User: Which surface does this nanobody cover? The target is a DUF3081 domain-containing protein from an unclassified Caudoviricetes phage.

Target: MREQLLKLLNRFIYGTEELHTTGEGDSEIWTIISTHREKTLVTVEFQKHRIYLYNHLGDKYYFDHPETEAELGNLVTFIITTKR

Starting binder: QVQLQESGGGLVQAGGSLRLSCAASGSSIIVITTGWYRQAPGKQRELLASIDALGFTNYADSVKDRFTISRDNAKNTVYLQINSLKPEDTAVYYCNSLIAPRGSGPRDYWGQGTQVTVSS

Folding the sequences together gives this model.
């Protein structure tokens, strides 16, 4: 699911944005940044039991690890929505 | 503290139209997807239309010619325009939204339903 999530997110990373990954497993972190505004838009933190998301407004959210394509799509939609 | 409220139902003559509204309320919420459903007495609840925050829509074949789903993100409100109504459209109409409140995870929320009654 994580590789599929990355593929889907990359389709929505445009122009002045970059998606960076660091770490692995239960300590993997993804960041989507705006290179134009020099600003982190969203941070995705993969933990053992949950995924934590932080947007540029300082809001924190959490998701269960997606187990279905529908759950994966919802997570993608949320990340794309909250990064704006 | 997150709530969904349907409105816009009522009694209408066959051939008429209604616009149903599904308003989400709550502090610092993100509405991920919303679906409109209906349930007539003795029947299973059926999905009619859905829309996500990216603007993608889906419709059941039975209604896609007559129903239109849309959203107003500023108001956290999703609309269902229901046209060319027939007596067989009589049902309680429900909205369901997947909503993520600040500091929380996403959950499904259901409205209480709004009655649509179509007379001949």
């Amino acid at each position: 699911m994580r590789e599929q999530l990355l593929k889907l997110l990359n389709r929505f990373i445009y122009g002045t944005e970059e998606l960076h990954t660091t770490g692995e497993g239960d300590s993997e972190i993804w960041t989507i940044i705006s290179t134009h505004r020099e600003k982190t838009l969203v941070t995705v933190e993969f933990q053992k039991h949950r995924i934590y998301l932080y947007n540029h407004l300082g809001d924190k959210y959490y998701f269960d690890h997606p187990e279905t394509e529908a759950e994966l799509g919802n997570l993608v939609t949320f990340i794309i929505t909250t990064k704006r | 503290q997150v709530q969904l409220q349907e409105s816009g139902g009522g009694l209408v003559q066959a051939g008429g139209s209604l616009r149903l509204s599904c308003a989400a309320s709550g502090s610092s919420i993100i509405v991920i997807t919303t679906g409109w459903y209906r349930q007539a007495p003795g029947k299973q609840r059926e999905l009619l239309a859905s829309i996500d925050a990216l603007g993608f829509t889906n419709y059941a074949d039975s209604v896609k010619d007559r129903f239109t789903i849309s959203r107003d993100n500023a108001k956290n409100t999703v609309y269902l325009q229901i046209n060319s109504l027939k007596p067989e459209d009589t049902a309680v109409y429900y909205c369901n939204s997947l909503i993520a409140p600040r500091g929380s995870g996403p959950r499904d929320y259901w409205g209480q339903g709004t009655q649509v009654t179509v007379s001949s």

Expert: It covers a strand, target Asp59 to Phe63, and a helix face including target Asn74, Thr77, Phe78 and Thr81. Binder CDR3 follows the strand, while CDR1 and CDR2 meet the helix. Numbering is sequential along each chain, not by antibody convention, and residues are the binder's unless marked as the target's. All structures and outcomes here are computed, not measured.

User: What is your verdict on Ser28→Asp + Gly105→Thr? Ser28 grazes target Tyr61, and Gly105 target Tyr62.

Expert: Very unfavourable; predicted binding falls sharply, with no reliable placement. Aspartate may be repelled by target Asp59. The start remains the parent sequence, the best design so far.

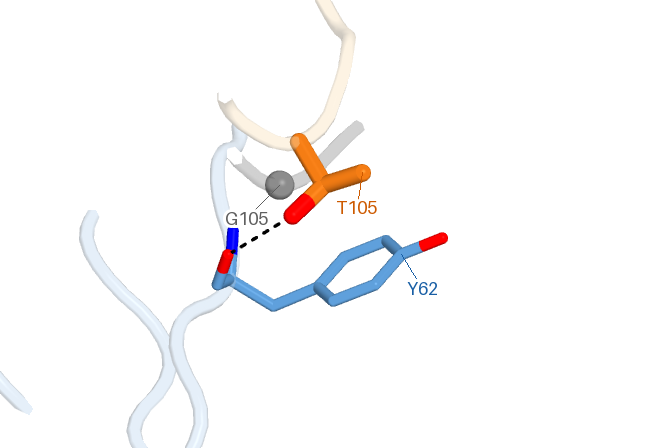
Gly105→Thr beside target Tyr62, with old side chains gray, new ones orange and target residues blue. These views use one predicted model apiece and draw its polar contacts as dashes; the text follows the consensus of the predictions, so the two can differ.

User: Would Pro101→Tyr + Ser104→Gly + Gly105→Tyr bind differently? Pro101 brushes target Tyr61, Ser104 hydrogen-bonds backbone to backbone with target Tyr62, and Gly105 skims that residue.

Expert: Yes, far more strongly in the prediction, making this the parent sequence. Tyr105 lies against target Tyr62, Phe63 and Asp64 and hydrogen-bonds to target Arg50. Gly104 keeps the backbone bond, and Tyr101 stays peripheral. Ser28 gains a backbone hydrogen bond to target Tyr61, and Ala53 meets target Thr81. The ring at 105 plausibly covers unused surface, though its effect isn't isolated.

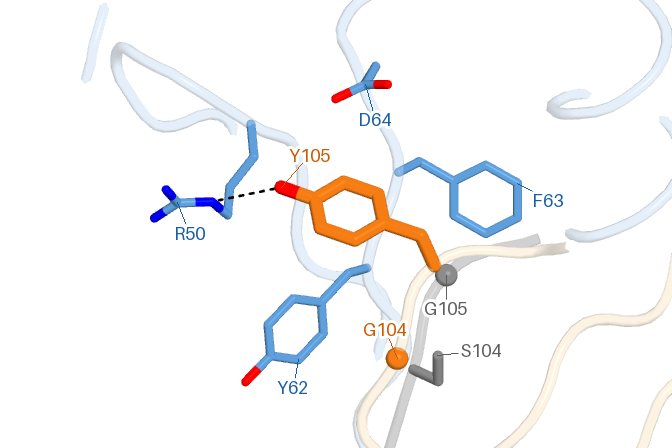
Gly105→Tyr + Ser104→Gly with target Arg50, Tyr62, Phe63 and Asp64.

User: Before I order Tyr101→Gly + Pro106→Lys, does it hurt? Tyr101 grazes target Tyr61; Pro106 rests on target Phe63.

Expert: Yes, predicted binding suffers badly, and the complex is uncertain. Adding glycine and removing proline may loosen CDR3.

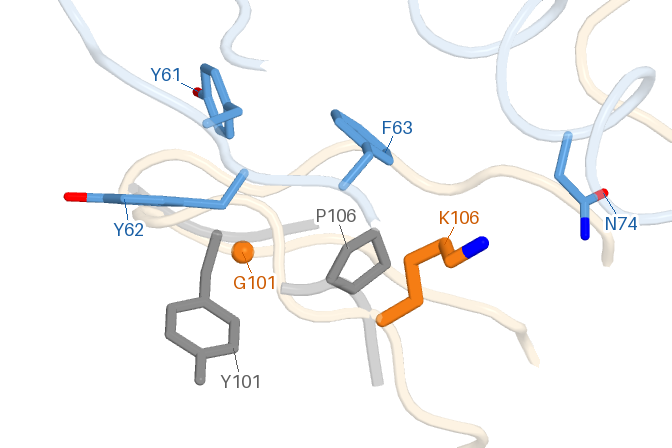
Tyr101→Gly + Pro106→Lys with target Tyr61, Tyr62, Phe63 and Asn74.

User: Say whether Ile30→Leu + Leu98→Phe raises binding. Ile30 contacts target Phe78, Thr81 and Thr82; Leu98 contacts target Asn74.

Expert: It doesn't; expected binding drops steeply, without a dependable pose. Both positions stay hydrophobic, so shape may be the problem.

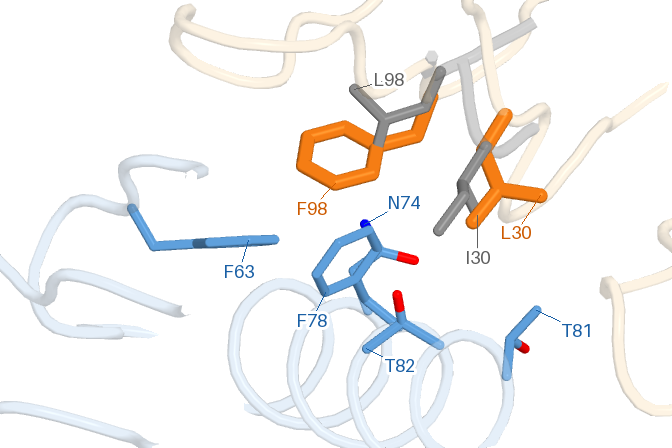
Ile30→Leu + Leu98→Phe with target Phe63, Asn74, Phe78, Thr81 and Thr82.

User: How would you judge Ile30→Val + Arg102→Ala? Ile30 has those same helix contacts, and Arg102 leans on target Asp59.

Expert: Favourable; predicted binding rises, and this becomes the parent sequence. Val30 keeps target Phe78 and Thr81 but leaves Thr82. Ala102 touches target Asp59 and Tyr61, and Ser28 gains a hydrogen bond to that aspartate. Trimming the arginine may give the serine access.

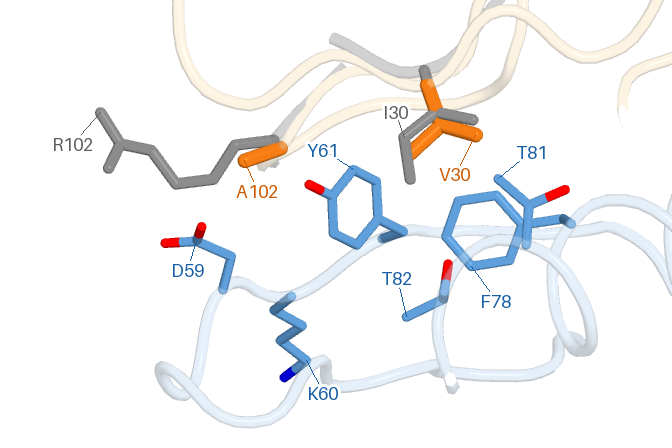
Ile30→Val + Arg102→Ala with target Asp59, Tyr61, Phe78, Thr81 and Thr82.

User: Does Leu98→Phe + Ala100→Val change anything? Leu98 meets target Asn74, and Ala100 target Tyr61 and Phe78.

Expert: Yes, modelled binding is much weaker. Both new side chains reach target Phe63, and Thr33 hydrogen-bonds to target Asn74. However, Ser28 loses its hydrogen bonds and Val30 leaves target Thr81. The added bulk may lever CDR1 away.

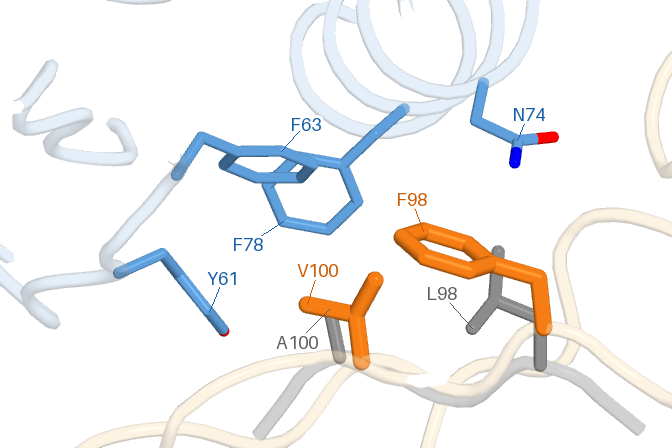
Leu98→Phe + Ala100→Val with target Tyr61, Phe63, Asn74 and Phe78.

User: Is there harm in Phe56→Arg + Leu98→Gly + Ala102→Ser? Phe56 skims target Phe12, Leu98 meets target Asn74, and Ala102 touches target Asp59 and Tyr61.

Expert: Yes, predicted binding suffers greatly, and no trustworthy arrangement emerges. Glycine could leave a cavity at 98, but any of these mutations may contribute.

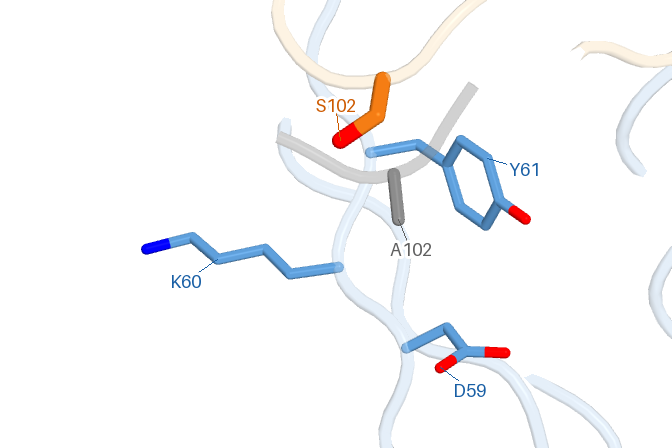
Ala102→Ser beside target Asp59, Lys60 and Tyr61.

User: Does Ser28→Asn + Tyr105→Gly raise binding? Ser28 hydrogen-bonds to target Asp59 and Tyr61; Tyr105 spans target Arg50 and Tyr62 to Asp64.

Expert: No, it lowers predicted binding greatly. Asn28 keeps only the backbone bond to target Tyr61, and Gly105 merely brushes target Tyr62. Losing both the aspartate bond and the ring's coverage probably explains it.

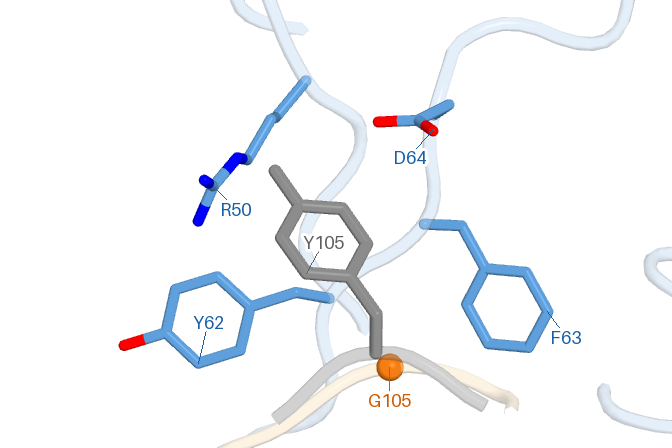
Tyr105→Gly with target Arg50, Tyr62, Phe63 and Asp64.

User: And your verdict on Ser28→Tyr + Tyr105→Lys, replacing the same contacts?

Expert: Strongly unfavourable; expected binding goes down. Lys105 touches target Tyr62 and forms a salt bridge with target Asp64, but Tyr28 loses the serine's hydrogen bonds and Ala102 leaves target Asp59. The charge pair apparently cannot compensate.

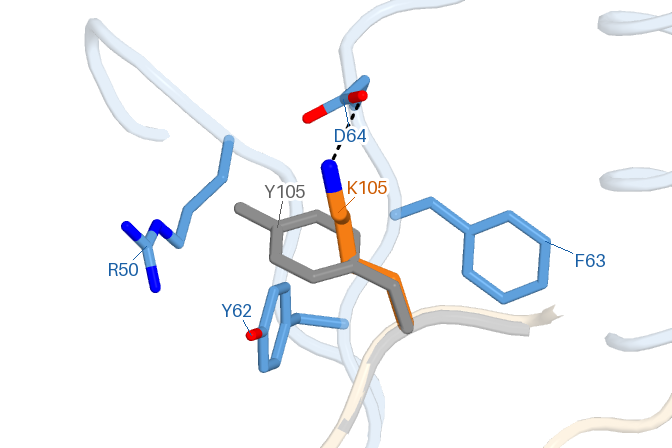
Tyr105→Lys with target Arg50, Tyr62, Phe63 and Asp64.

User: Would Asp52→Asn + Asp108→Tyr bind differently? Asp52 grazes target Thr77; Asp108 has no consistent partner.

Expert: Yes, more strongly by prediction, so it becomes the parent sequence. Asn52 settles against target Thr77, and Tyr108 brushes target Asn74. Neutral side chains may be easier to bury against this helix. Tyr105 stays in place, though its bond to target Arg50 is no longer evident.

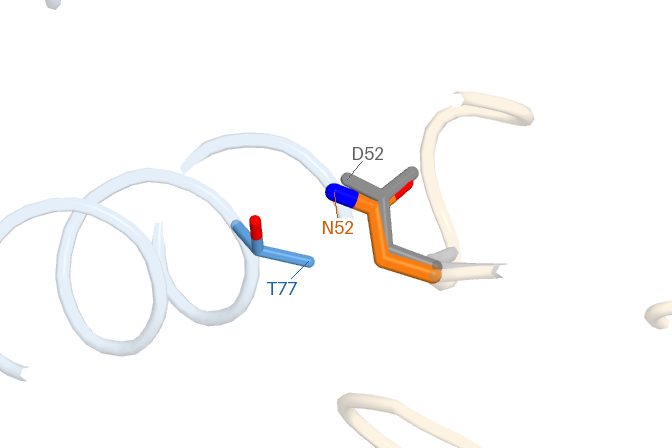
Asp52→Asn beside target Thr77.

User: Would ordering Asn52→Ser + Gly104→Asn + Pro106→Val cost me binding? Asn52 contacts target Thr77, Gly104 pairs with target Tyr62's backbone, and Pro106 contacts target Phe63.

Expert: Yes, the predicted loss is large, and the binder's position is unresolved. Proline's rigidity may matter, but this step cannot separate the causes.

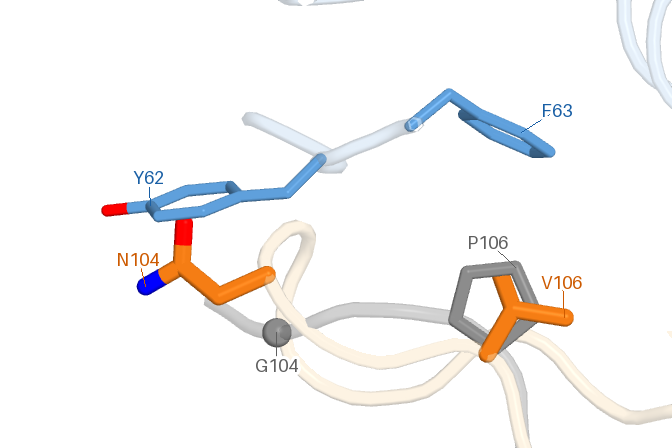
Gly104→Asn + Pro106→Val, overlaid on the parent sequence's pose, with target Tyr62 and Phe63.

User: Say whether Leu54→Phe + Tyr105→Asn improves things. Leu54 sits among target Phe12, Thr77 and Ile80; Tyr105 covers target Tyr62 to Asp64.

Expert: It doesn't; computed binding is far lower. Phe54 trades target Phe12 for Val76, Ile32 leaves target Phe78, and Asn52 leaves target Thr77. Asn105 hydrogen-bonds to target Asp64 but loses target Phe63. The larger residue at 54 may displace its neighbours.

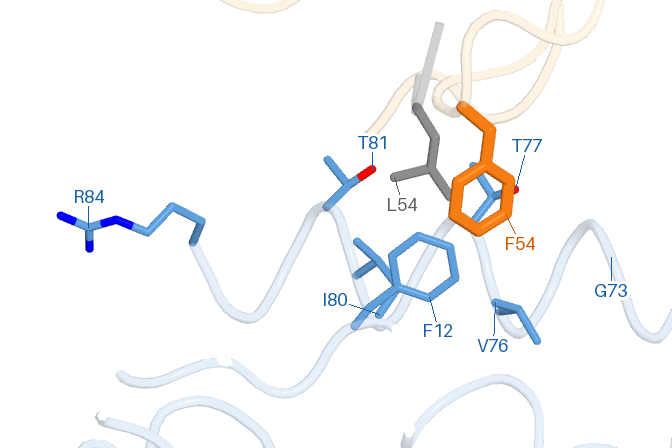
Leu54→Phe with target Phe12, Val76, Thr77 and Ile80.

User: How do you rate Ser28→Pro + Tyr105→Met + Tyr108→Thr? Ser28 bonds to target Asp59 and Tyr61, Tyr105 covers target Tyr62 to Asp64, and Tyr108 skims target Asn74.

Expert: Very unfavourable; predicted binding falls. Met105 keeps the tyrosine's partners and reaches target Arg50, while Thr108 has no lasting contact. Pro28 loses the hydrogen bonds, probably because it has neither a hydroxyl nor a backbone NH.

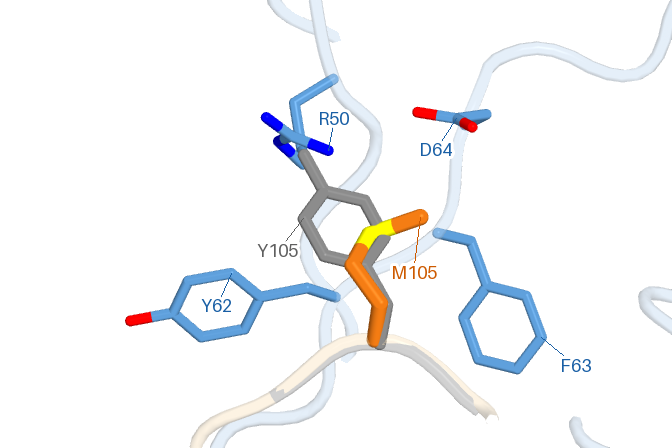
Tyr105→Met with target Arg50, Tyr62, Phe63 and Asp64.

User: Does Ala53→Leu + Leu54→Asp + Tyr105→Met make a difference? Ala53 touches target Thr81, Leu54 target Phe12, Thr77 and Ile80, and Tyr105 target Tyr62 to Asp64.

Expert: Yes, expected binding is far weaker. Met105 sits as in the previous step and Leu53 adds target Thr77, but Asn52 loses that threonine and Asp54 retains nothing else. A charge likely suits this hydrophobic patch poorly.

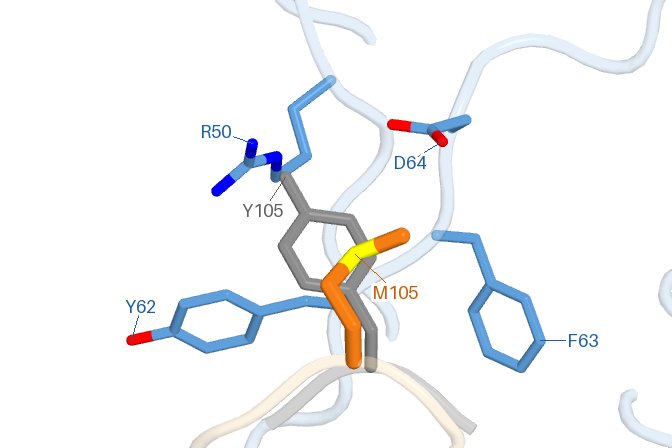
Tyr105→Met beside target Arg50, Tyr62, Phe63 and Asp64.

User: Before I order Leu54→Asp + Leu98→Val + Tyr105→Asp, does it hurt? Leu54 and Tyr105 have those same partners, and Leu98 meets target Asn74.

Expert: Yes, predicted binding suffers severely, with no credible pose. Asp54 would face hydrophobic surface, and Asp105 may repel target Asp64.

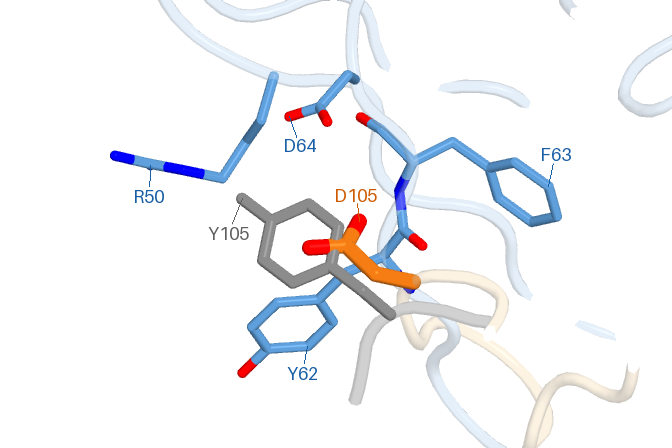
Tyr105→Asp, overlaid on the parent sequence's pose, with target Arg50, Tyr62, Phe63 and Asp64.

User: Does Ser28→Asn + Ala100→Val raise binding? Ser28 bonds to target Asp59 and Tyr61; Ala100 touches target Tyr61 and Phe78.

Expert: No, it lowers modelled binding. Val100 keeps alanine's partners, but Asn28 loses the hydrogen bonds and Val30 leaves target Thr81. As with the earlier Val100 variant, crowding may shift CDR1.

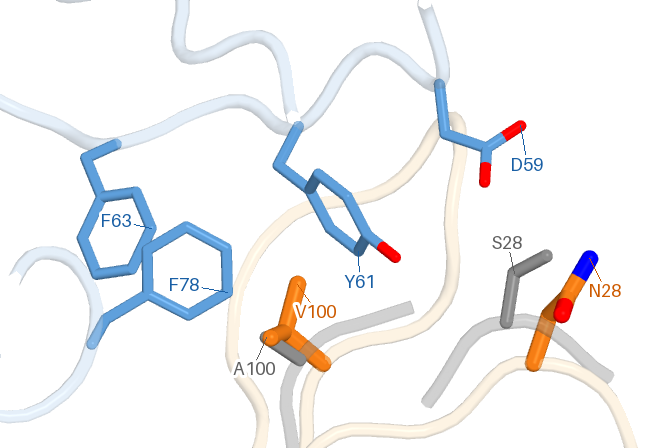
Ser28→Asn + Ala100→Val with target Asp59, Tyr61, Phe63 and Phe78.

User: Which design is best overall?

Expert: The one carrying Ile30→Val + Asp52→Asn + Pro101→Tyr + Arg102→Ala + Ser104→Gly + Gly105→Tyr + Asp108→Tyr. It has a confidently modelled interface and is predicted to bind far better than the start.

Final binder: QVQLQESGGGLVQAGGSLRLSCAASGSSIVVITTGWYRQAPGKQRELLASINALGFTNYADSVKDRFTISRDNAKNTVYLQINSLKPEDTAVYYCNSLIAYAGGYPRYYWGQGTQVTVSS

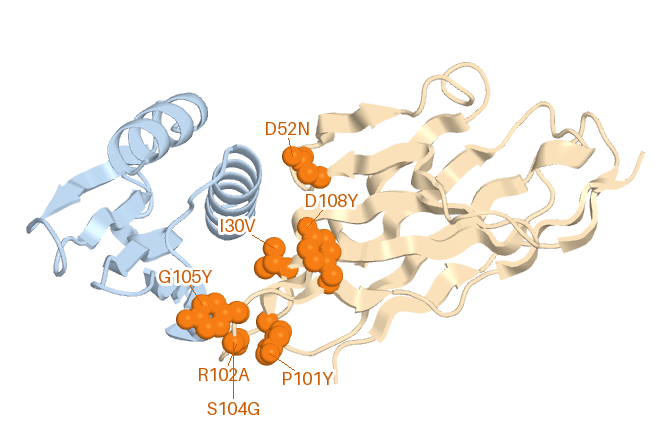
The final complex, target pale blue and binder pale orange, with side chains that differ from the start as orange spheres.

User: What does this target want from a binder?

Expert: Along the target's strand, the predictions favour backbone pairing through Gly103 and Gly104, tyrosine at 105 over target Tyr62 to Asp64, and proline at 106 on target Phe63. They also favour a small hydrogen-bonding serine at 28 beside target Asp59, with alanines at 100 and 102.

On the helix, they favour modest hydrophobic side chains: Val30 and Ile32 around target Phe78, Ala53 on target Thr81, Leu54 between target Phe12 and Ile80, and Leu98 at target Asn74. Neutral Asn52 suits target Thr77.

They disfavour extra bulk at 54, 98 and 100, aspartate at 54, and replacing Ser28, Tyr105 or Pro106. Because mutations always come in groups, each single-position preference remains an inference.